Designing a nanobody against a DUF4406 domain protein

How can a binder cover exposed hydrocarbon and also satisfy the charged and polar groups beside it? That is the problem posed by this site on a DUF4406 domain-containing protein from a Peptococcaceae bacterium, where nonpolar side chains lie alongside a strand and several arginines and lysines. All structures and binding effects here are computed rather than measured, so they may be mistaken.

Target sequence: MKIYVCSPYGGQQQNYEMAVEYCRVVAAMGHIPLASHVMLHGILNDHIPAQRQNGLAAGLALVEIADELWIFGQTISSGMEAEIAYALRLGIPVKRDPLRQTTRMAENDRR

Starting nanobody: QVQLQESGGGLVQPGGSLRLSCAASGTTISDDVMGWYRQAPGKERELVASIVSESFKIYAESVEGRFTISRDNVKNTLYLQMNSLKPEDTAMYYCRDDEYSSWGQGTQVTVSS

Computed backbone of the complex, before any changes:
Amino acid sequence: MKIYVCSPYGGQQQNYEMAVEYCRVVAAMGHIPLASHVMLHGILNDHIPAQRQNGLAAGLALVEIADELWIFGQTISSGMEAEIAYALRLGIPVKRDPLRQTTRMAENDRR
Amino acid sequence: QVQLQESGGGLVQPGGSLRLSCAASGTTISDDVMGWYRQAPGKERELVASIVSESFKIYAESVEGRFTISRDNVKNTLYLQMNSLKPEDTAMYYCRDDEYSSWGQGTQVTVSS
Repeated sequence: MKIYVCSPYGGQQQNYEMAVEYCRVVAAMGHIPLASHVMLHGILNDHIPAQRQNGLAAGLALVEIADELWIFGQTISSGMEAEIAYALRLGIPVKRDPLRQTTRMAENDRR
Repeated sequence: QVQLQESGGGLVQPGGSLRLSCAASGTTISDDVMGWYRQAPGKERELVASIVSESFKIYAESVEGRFTISRDNVKNTLYLQMNSLKPEDTAMYYCRDDEYSSWGQGTQVTVSS
């Protein structure tokens, strides 16, 4: 399946690193991770408002082609809310991450 | 196995109210993305409301301000409070748990004078 990785970003390095780990979880489960914030990190500057809007639009475009959207992380940011709302209105299943009871990145890195 | 059972449908007059319930068994629903969907005869099933978290709920534009989705974690039950009902709200209403891709059997809501 193509899985949209919905997680916090805001141009922050730590959030980027966590998003990469979430993509590893999706890939380890045999799925294709879709993550605009991973794809465009270092390409669009989220601190520039027009570029942040382009990044959000890219995320919505990826949601359109996803089979499911998975929510990762402990918080739901405004950008994530827009993606989740869009997925639900398109009839795309919205799920919590498969490890939501544990947010331990060390377990997700084991291969 | 997850099972969802809707109840609370019925026949009401325009402007009336109903509260739908969706009792869940086989899992705890407290963290699941859940929703209410409806299907009128000859139409596709459409989203009515979804609860993503206690602070993030989504409503179809046609029901905004009239319907309220909520969840009781003690009773393991999802609710839909429907106020100011209109004839166009007439449909079979379904509960869905997105985490398990599970549907209830549905409860009929009929709004007519």

Residues are numbered sequentially along each chain, not by an antibody scheme. Changes are always in the nanobody, whose binding loops are CDR1, CDR2 and CDR3. Each mutant is made from, and compared with, the current lead, initially the starting nanobody.

1. What happens on changing Glu99 to Tyr in CDR3? Predicted affinity is essentially unchanged, and the current lead stays. The glutamate lies against target Lys95 and Arg96, hydrogen-bonds to the Arg96 backbone and forms a salt bridge with Arg100. Tyrosine gives up the charge pair but rests against Arg100 and makes backbone hydrogen bonds with it and Lys95. Binder Asp31 loses its bond to target Arg96. Gains and losses seem to cancel.

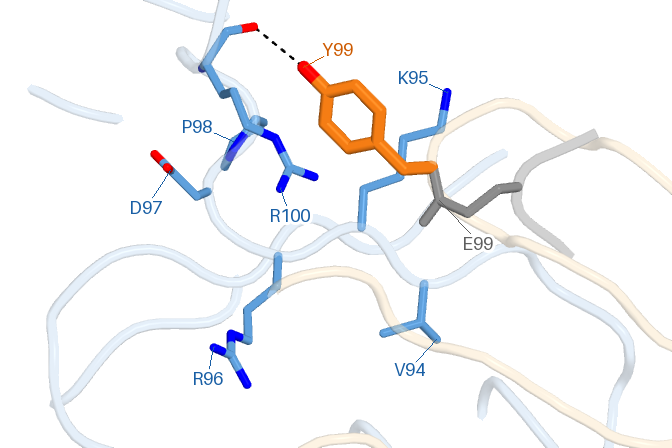
Glu99 to Tyr near target Lys95, Arg96 and Arg100, with the old side chain gray, the new one orange and target residues blue. Each close-up shows one of several predicted models, with close polar atoms joined by dashes; the text follows the consensus of the predictions, so the two can differ.

2. How does a mutant fare with Ser50 to Thr, Ser53 to Asn and Ile58 to Thr in CDR2, plus Ser101 to Pro in CDR3? Computed binding goes down. Thr50 gains contact with target Leu88, but Thr58 loses the isoleucine's hold on Ala85, while Asn53 and Pro101 hardly engage. Binder Leu47 and Val52 also part from target Leu88 and Ile84. Poorer coverage of this nonpolar helix face is a plausible cause, though no single change can be blamed.

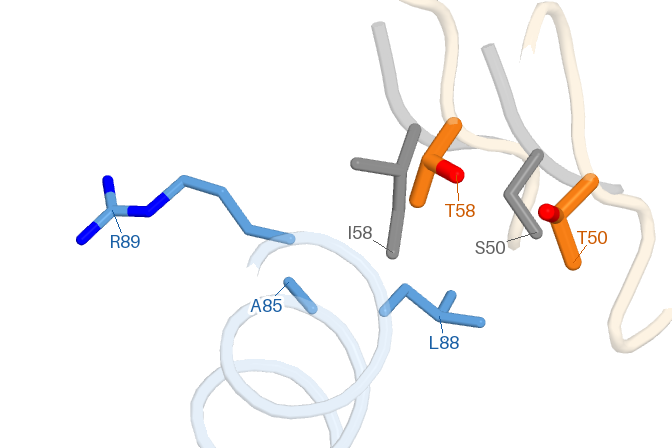
Ile58 to Thr and Ser50 to Thr beside target Ala85, Leu88 and Arg89.

3. What of Asp32 to Trp in CDR1, combined with Ser50 to Asp, Ile58 to Thr and Asp98 to Glu? Predicted affinity falls sharply, and no reliable binding arrangement emerges. The changes remove Asp32's salt bridge to target Arg100, put a charge near Leu88 and lengthen the side chain that bonds to the Val94 backbone. Any of these could contribute.

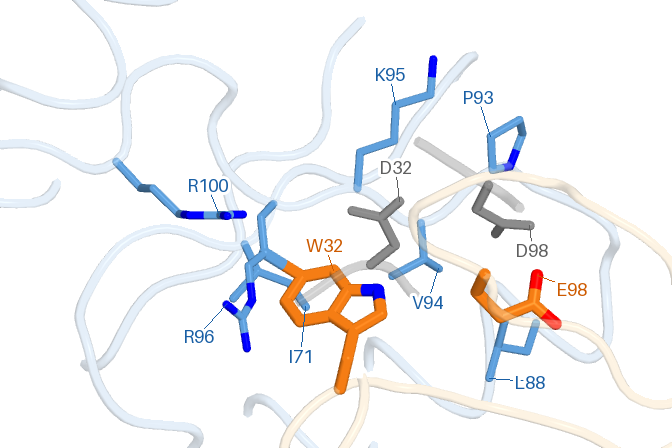
Asp98 to Glu and Asp32 to Trp, with target Leu88, Val94 and Arg100 among the residues drawn.

4. What does Val33 to Thr in CDR1 do alone? Computed binding goes up, and this mutant becomes the current lead. Threonine has nearly valine's shape, with a hydroxyl replacing one methyl, and keeps the contact with target Val94. Binder Asp98 now also nestles against target Pro93 and Val94. A small, partly polar residue may help the loops settle against the strand, although no new hydrogen bond to the target appears.

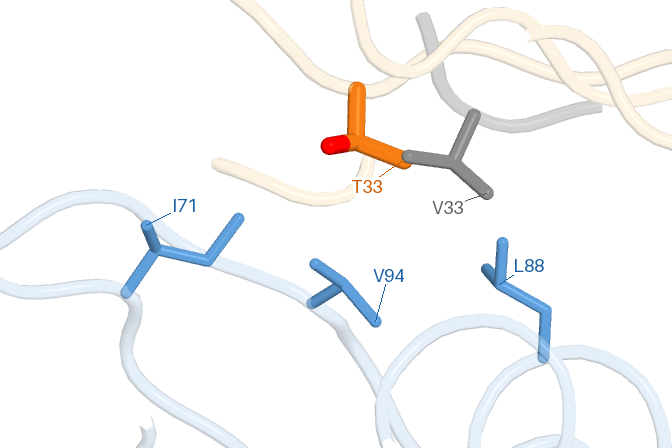
Val33 to Thr near target Ile71, Leu88 and Val94.

5. With Thr33 in place, what follows from Asp32 to Tyr? The change is computed to be strongly unfavorable. In the current lead, Asp32 no longer has a steady target partner. Tyrosine reaches target Arg104, but binder Asp98 loses its close fit against Pro93 and Val94. The ring may win an outlying contact at the expense of a more useful one.

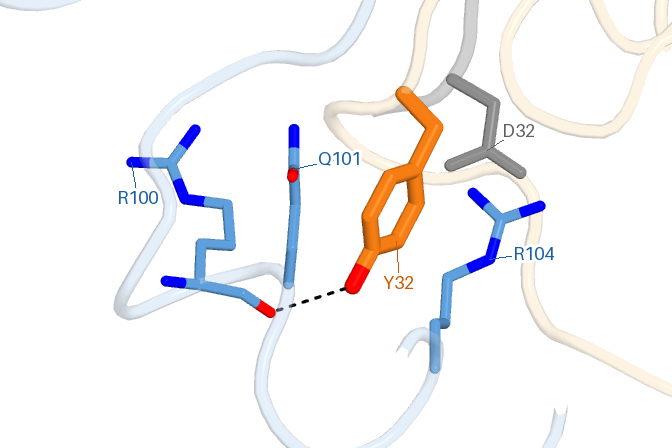
Asp32 to Tyr near target Arg100, Gln101 and Arg104.

6. How does Asp98 to Glu in CDR3 fare by itself? Predicted affinity falls steeply. Aspartate fits against target Pro93 and Val94 and hydrogen-bonds to the Val94 backbone. Glutamate loses all of this and meets Leu88 instead. The charge is the same, so the extra methylene probably carries the carboxylate beyond its backbone partner and toward a nonpolar surface.

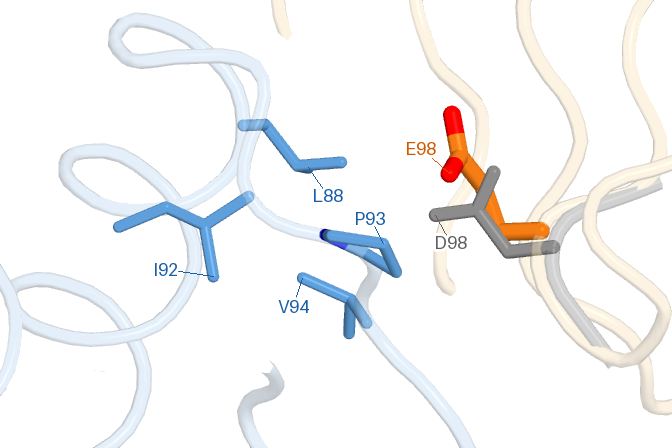
Asp98 to Glu beside target Leu88, Pro93 and Val94.

7. What results from Ser50 to Ile, Ser53 to Val and Tyr59 to Phe in CDR2, together with Tyr100 to Asn in CDR3? Computed binding goes down a long way, leaving no dependable model of the complex. The original residues only graze target Leu88, Arg96, Arg89 and Arg104, respectively, so lost contacts do not explain it. Crowding or altered loop shape is possible.

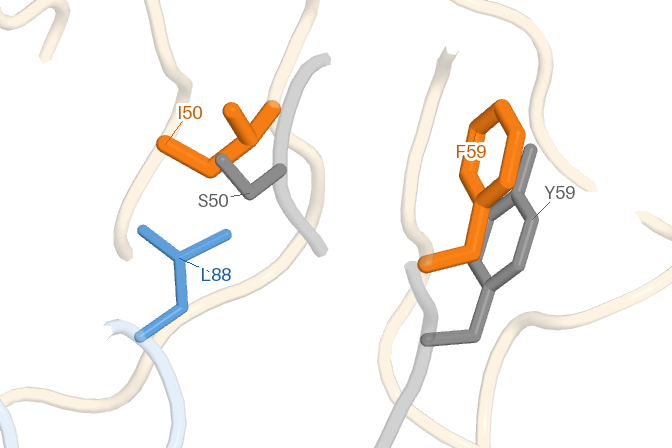
Ser50 to Ile and Tyr59 to Phe, shown with target Leu88.

8. What about Asp98 to Ser? Predicted affinity falls. Serine still touches target Val94 but loses the backbone hydrogen bond and the Pro93 contact. Binder Tyr37 and the binder's own Arg96 gain bonds to the backbone of target Leu88 and Gly91, and binder Leu47 reaches Arg89. However, binder Asp31 and Val52 lose contacts with target Arg96 and Ile84. Taken with the glutamate result, this suggests that aspartate offers a particularly suitable reach and hydrogen-bonding group.

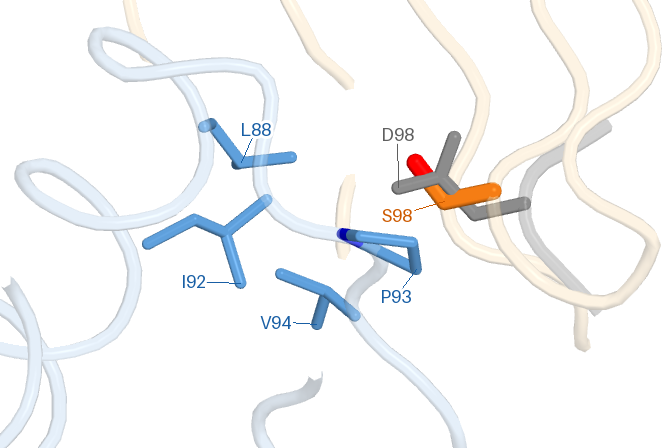
Asp98 to Ser beside target Leu88, Pro93 and Val94.

9. What is the effect of Ser101 to Lys in CDR3? It is computed to be unfavorable. Serine merely brushes target Lys95, whereas lysine reaches Pro93 and forms a salt bridge with Glu68. That brings its positive charge close to Lys95, and binder Asp98 sits less snugly against Val94. Repulsion and the poorer fit may outweigh the new charge pair.

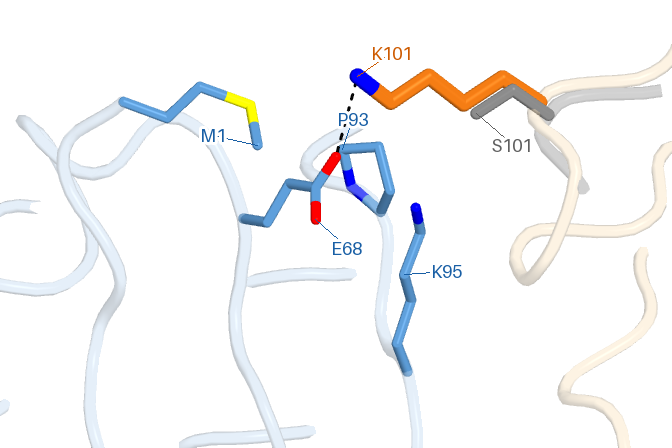
Ser101 to Lys among target Glu68, Pro93 and Lys95.

10. How do Thr33 to Ile, Ser50 to Met, Glu99 to Asp and Tyr100 to Glu work together? Predicted affinity falls heavily, and the nanobody cannot be placed with confidence. Larger nonpolar residues replace those beside target Val94 and Leu88, and the acid that bonds to the Arg96 backbone is shortened. Crowding and lost reach are both plausible, but this mutant cannot separate them.

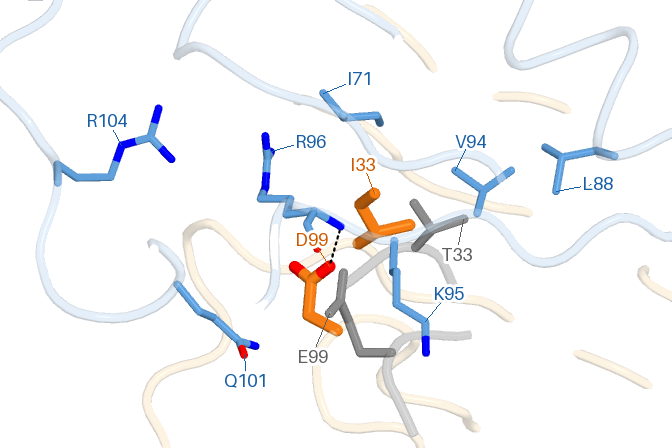
Glu99 to Asp and Thr33 to Ile, with target Val94, Lys95 and Arg96 among the residues drawn.

11. What happens with Val52 to Phe in CDR2? Computed binding goes down sharply, with no trustworthy docked structure. Valine sits against target Ile84 and makes a backbone hydrogen bond with Arg96, linking the helix and strand parts of the site. Phenylalanine is also nonpolar, so its size and shape are the likely difficulty.

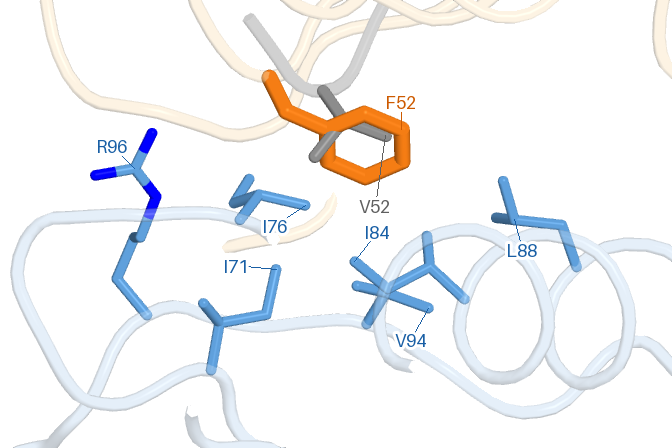
Val52 to Phe near target Ile71, Ile84, Val94 and Arg96.

12. What comes of Thr27 to Asp in CDR1, along with Tyr59 to Glu, Glu99 to Tyr and Tyr100 to Asp? The set is computed to be highly unfavorable. Asp27 forms a salt bridge with target Arg104 but also approaches Glu107, while Glu59 and Asp100 stay peripheral. Tyr99 holds Lys95 but lacks the glutamate's bond to Arg96. Despite new backbone bonds elsewhere, binder Val52 loses both Ile84 and Arg96, and Asp98 loosens against Val94. Extra negative charge near arginines does not appear to make up for a disturbed center.

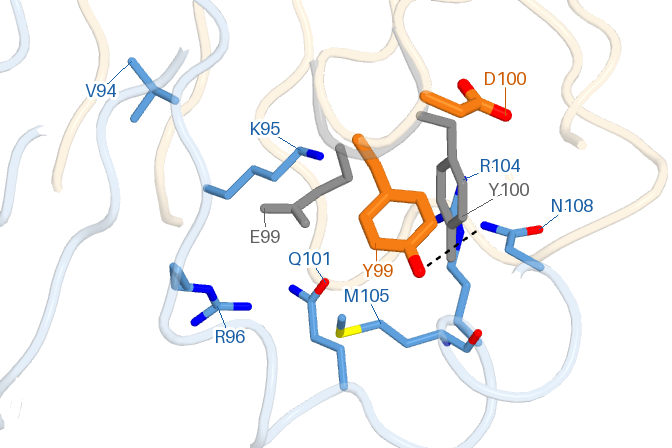
Glu99 to Tyr and Tyr100 to Asp, with target Lys95, Arg96 and Arg104 among the residues drawn.

13. How does Glu99 to Tyr fare alone, now that the current lead carries Thr33? Predicted affinity falls a great deal. Tyrosine trades the glutamate's bond to target Arg96 for one to Lys95, and lies against Gln101 and Arg104. Binder Thr33 gains a bond to the Val94 backbone, but Asp31 and Val52 both lose theirs to target Arg96, and Asp98 leaves Pro93. The same change was neutral with Val33, so its cost seems to depend on how the neighboring loops are seated.

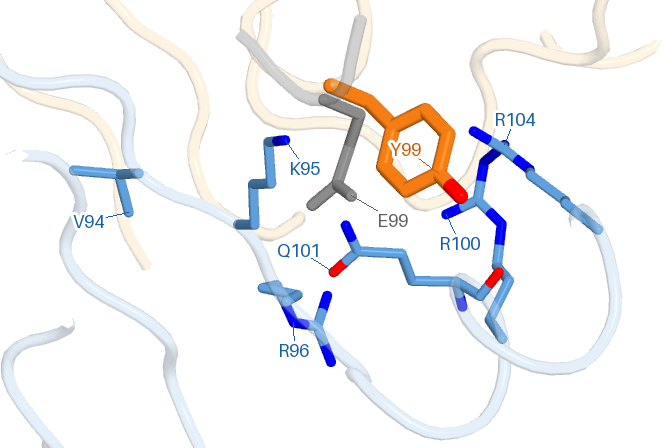
Glu99 to Tyr near target Lys95, Arg96, Gln101 and Arg104.

14. What follows from Ser30 to Glu and Asp32 to His in CDR1, with Ser53 to Thr and Ile58 to Val in CDR2? Predicted affinity rises, and all four changes pass into the current lead. Val58 touches target Leu88 as well as Ala85, while binder Asp31 and Leu47 gain contact with Arg100 and Arg89. Glu30 has no steady partner, His32 only skims Arg100, and Thr53 lightly meets Ile76 and Arg96. A closer fit over the helix may help, but the credit belongs to the set.

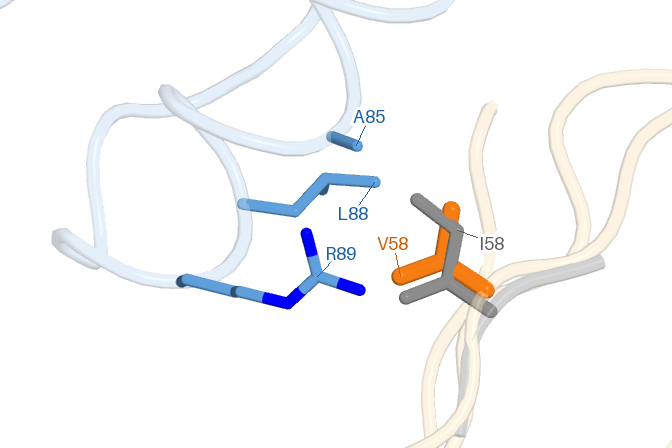
Ile58 to Val beside target Ala85, Leu88 and Arg89.

15. What does Val52 to Phe do in this new setting? Computed binding goes down steeply again. This time the ring is modelled among target Ile71, Ile84, Val94 and Arg96, but the backbone bond to Arg96 is gone. Although some neighbors gain contacts, binder Asp31, Leu47 and Val58 lose theirs with target Arg100, Leu88 and Ala85, respectively. The ring appears to make room for itself by shifting the surrounding interface.

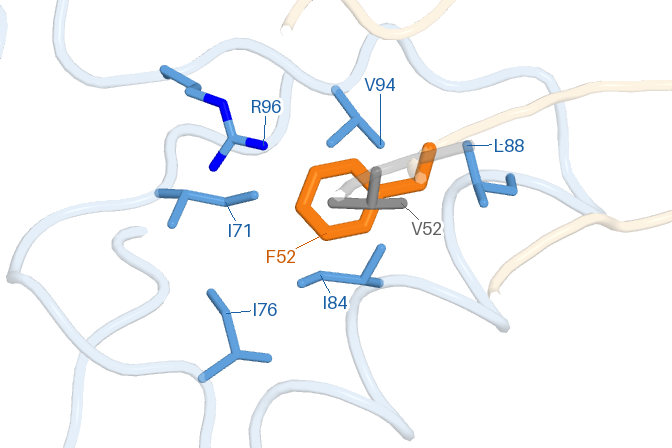
Val52 to Phe among target Ile71, Ile84, Val94 and Arg96.

16. How does a mutant with His32 to Tyr, Tyr59 to Lys, Asp98 to Trp and Glu99 to Leu compare? It is computed to be far less favorable, and no credible complex is found. Nonpolar side chains replace the two acids that bond to the target's Val94 and Arg96 backbone, also removing the salt bridge Glu99 now makes with Arg100. That loss is a likely contributor, though the other changes may matter too.

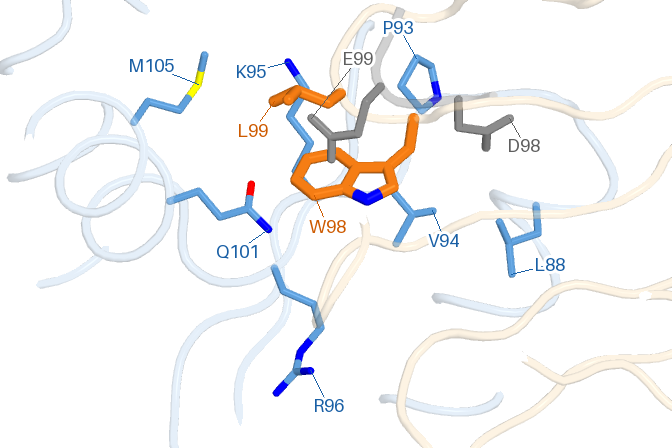
Asp98 to Trp and Glu99 to Leu, with target Pro93, Val94, Lys95 and Arg96 among the residues drawn.

The best design overall is mutant 14, which carries Ser30 to Glu, Asp32 to His, Val33 to Thr, Ser53 to Thr and Ile58 to Val. Its predicted affinity is far above that of the starting nanobody, and its interface is modelled with confidence.

Final sequence: QVQLQESGGGLVQPGGSLRLSCAASGTTIEDHTMGWYRQAPGKERELVASIVTESFKVYAESVEGRFTISRDNVKNTLYLQMNSLKPEDTAMYYCRDDEYSSWGQGTQVTVSS

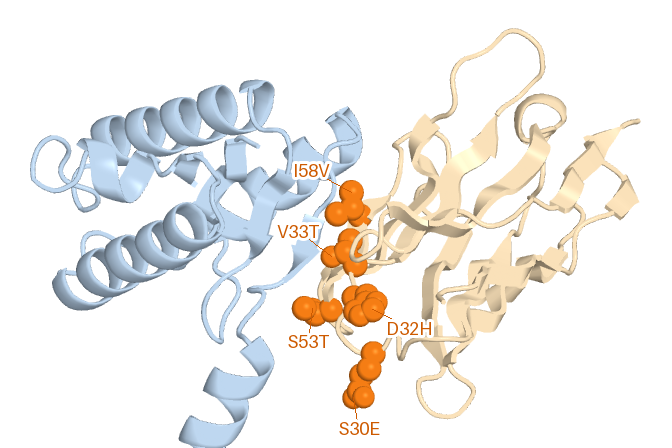
The final complex, with the target pale blue, the binder pale orange and side chains that differ from the start as orange spheres.

For this target, the predictions favor a well-fitted nonpolar cover over the helix, joined to hydrogen bonds along the strand. Binder Leu47, Ser50, Val52, Phe56 and Val58 cover the helix from Glu81 to Arg89, including Ile84, Ala85 and Leu88. Position 52 is best kept compact and nonpolar, and threonine is preferred to valine at position 33, against target Val94.

Along the strand, the favored residues are aspartate at binder position 98, bonded to the Val94 backbone, and glutamate at 99, bonded to the Arg96 backbone and paired with Arg100. Binder Asp31 adds another backbone bond to target Arg96 and salt bridges to Arg100 and Arg104.

The predictions argue against phenylalanine at 52, tyrosine at 32, tyrosine at 99 once Thr33 is present, lengthening or shortening Asp98, and lysine at 101 beside target Lys95. New contacts at the rim are not expected to pay when they loosen the nanobody's hold on the strand.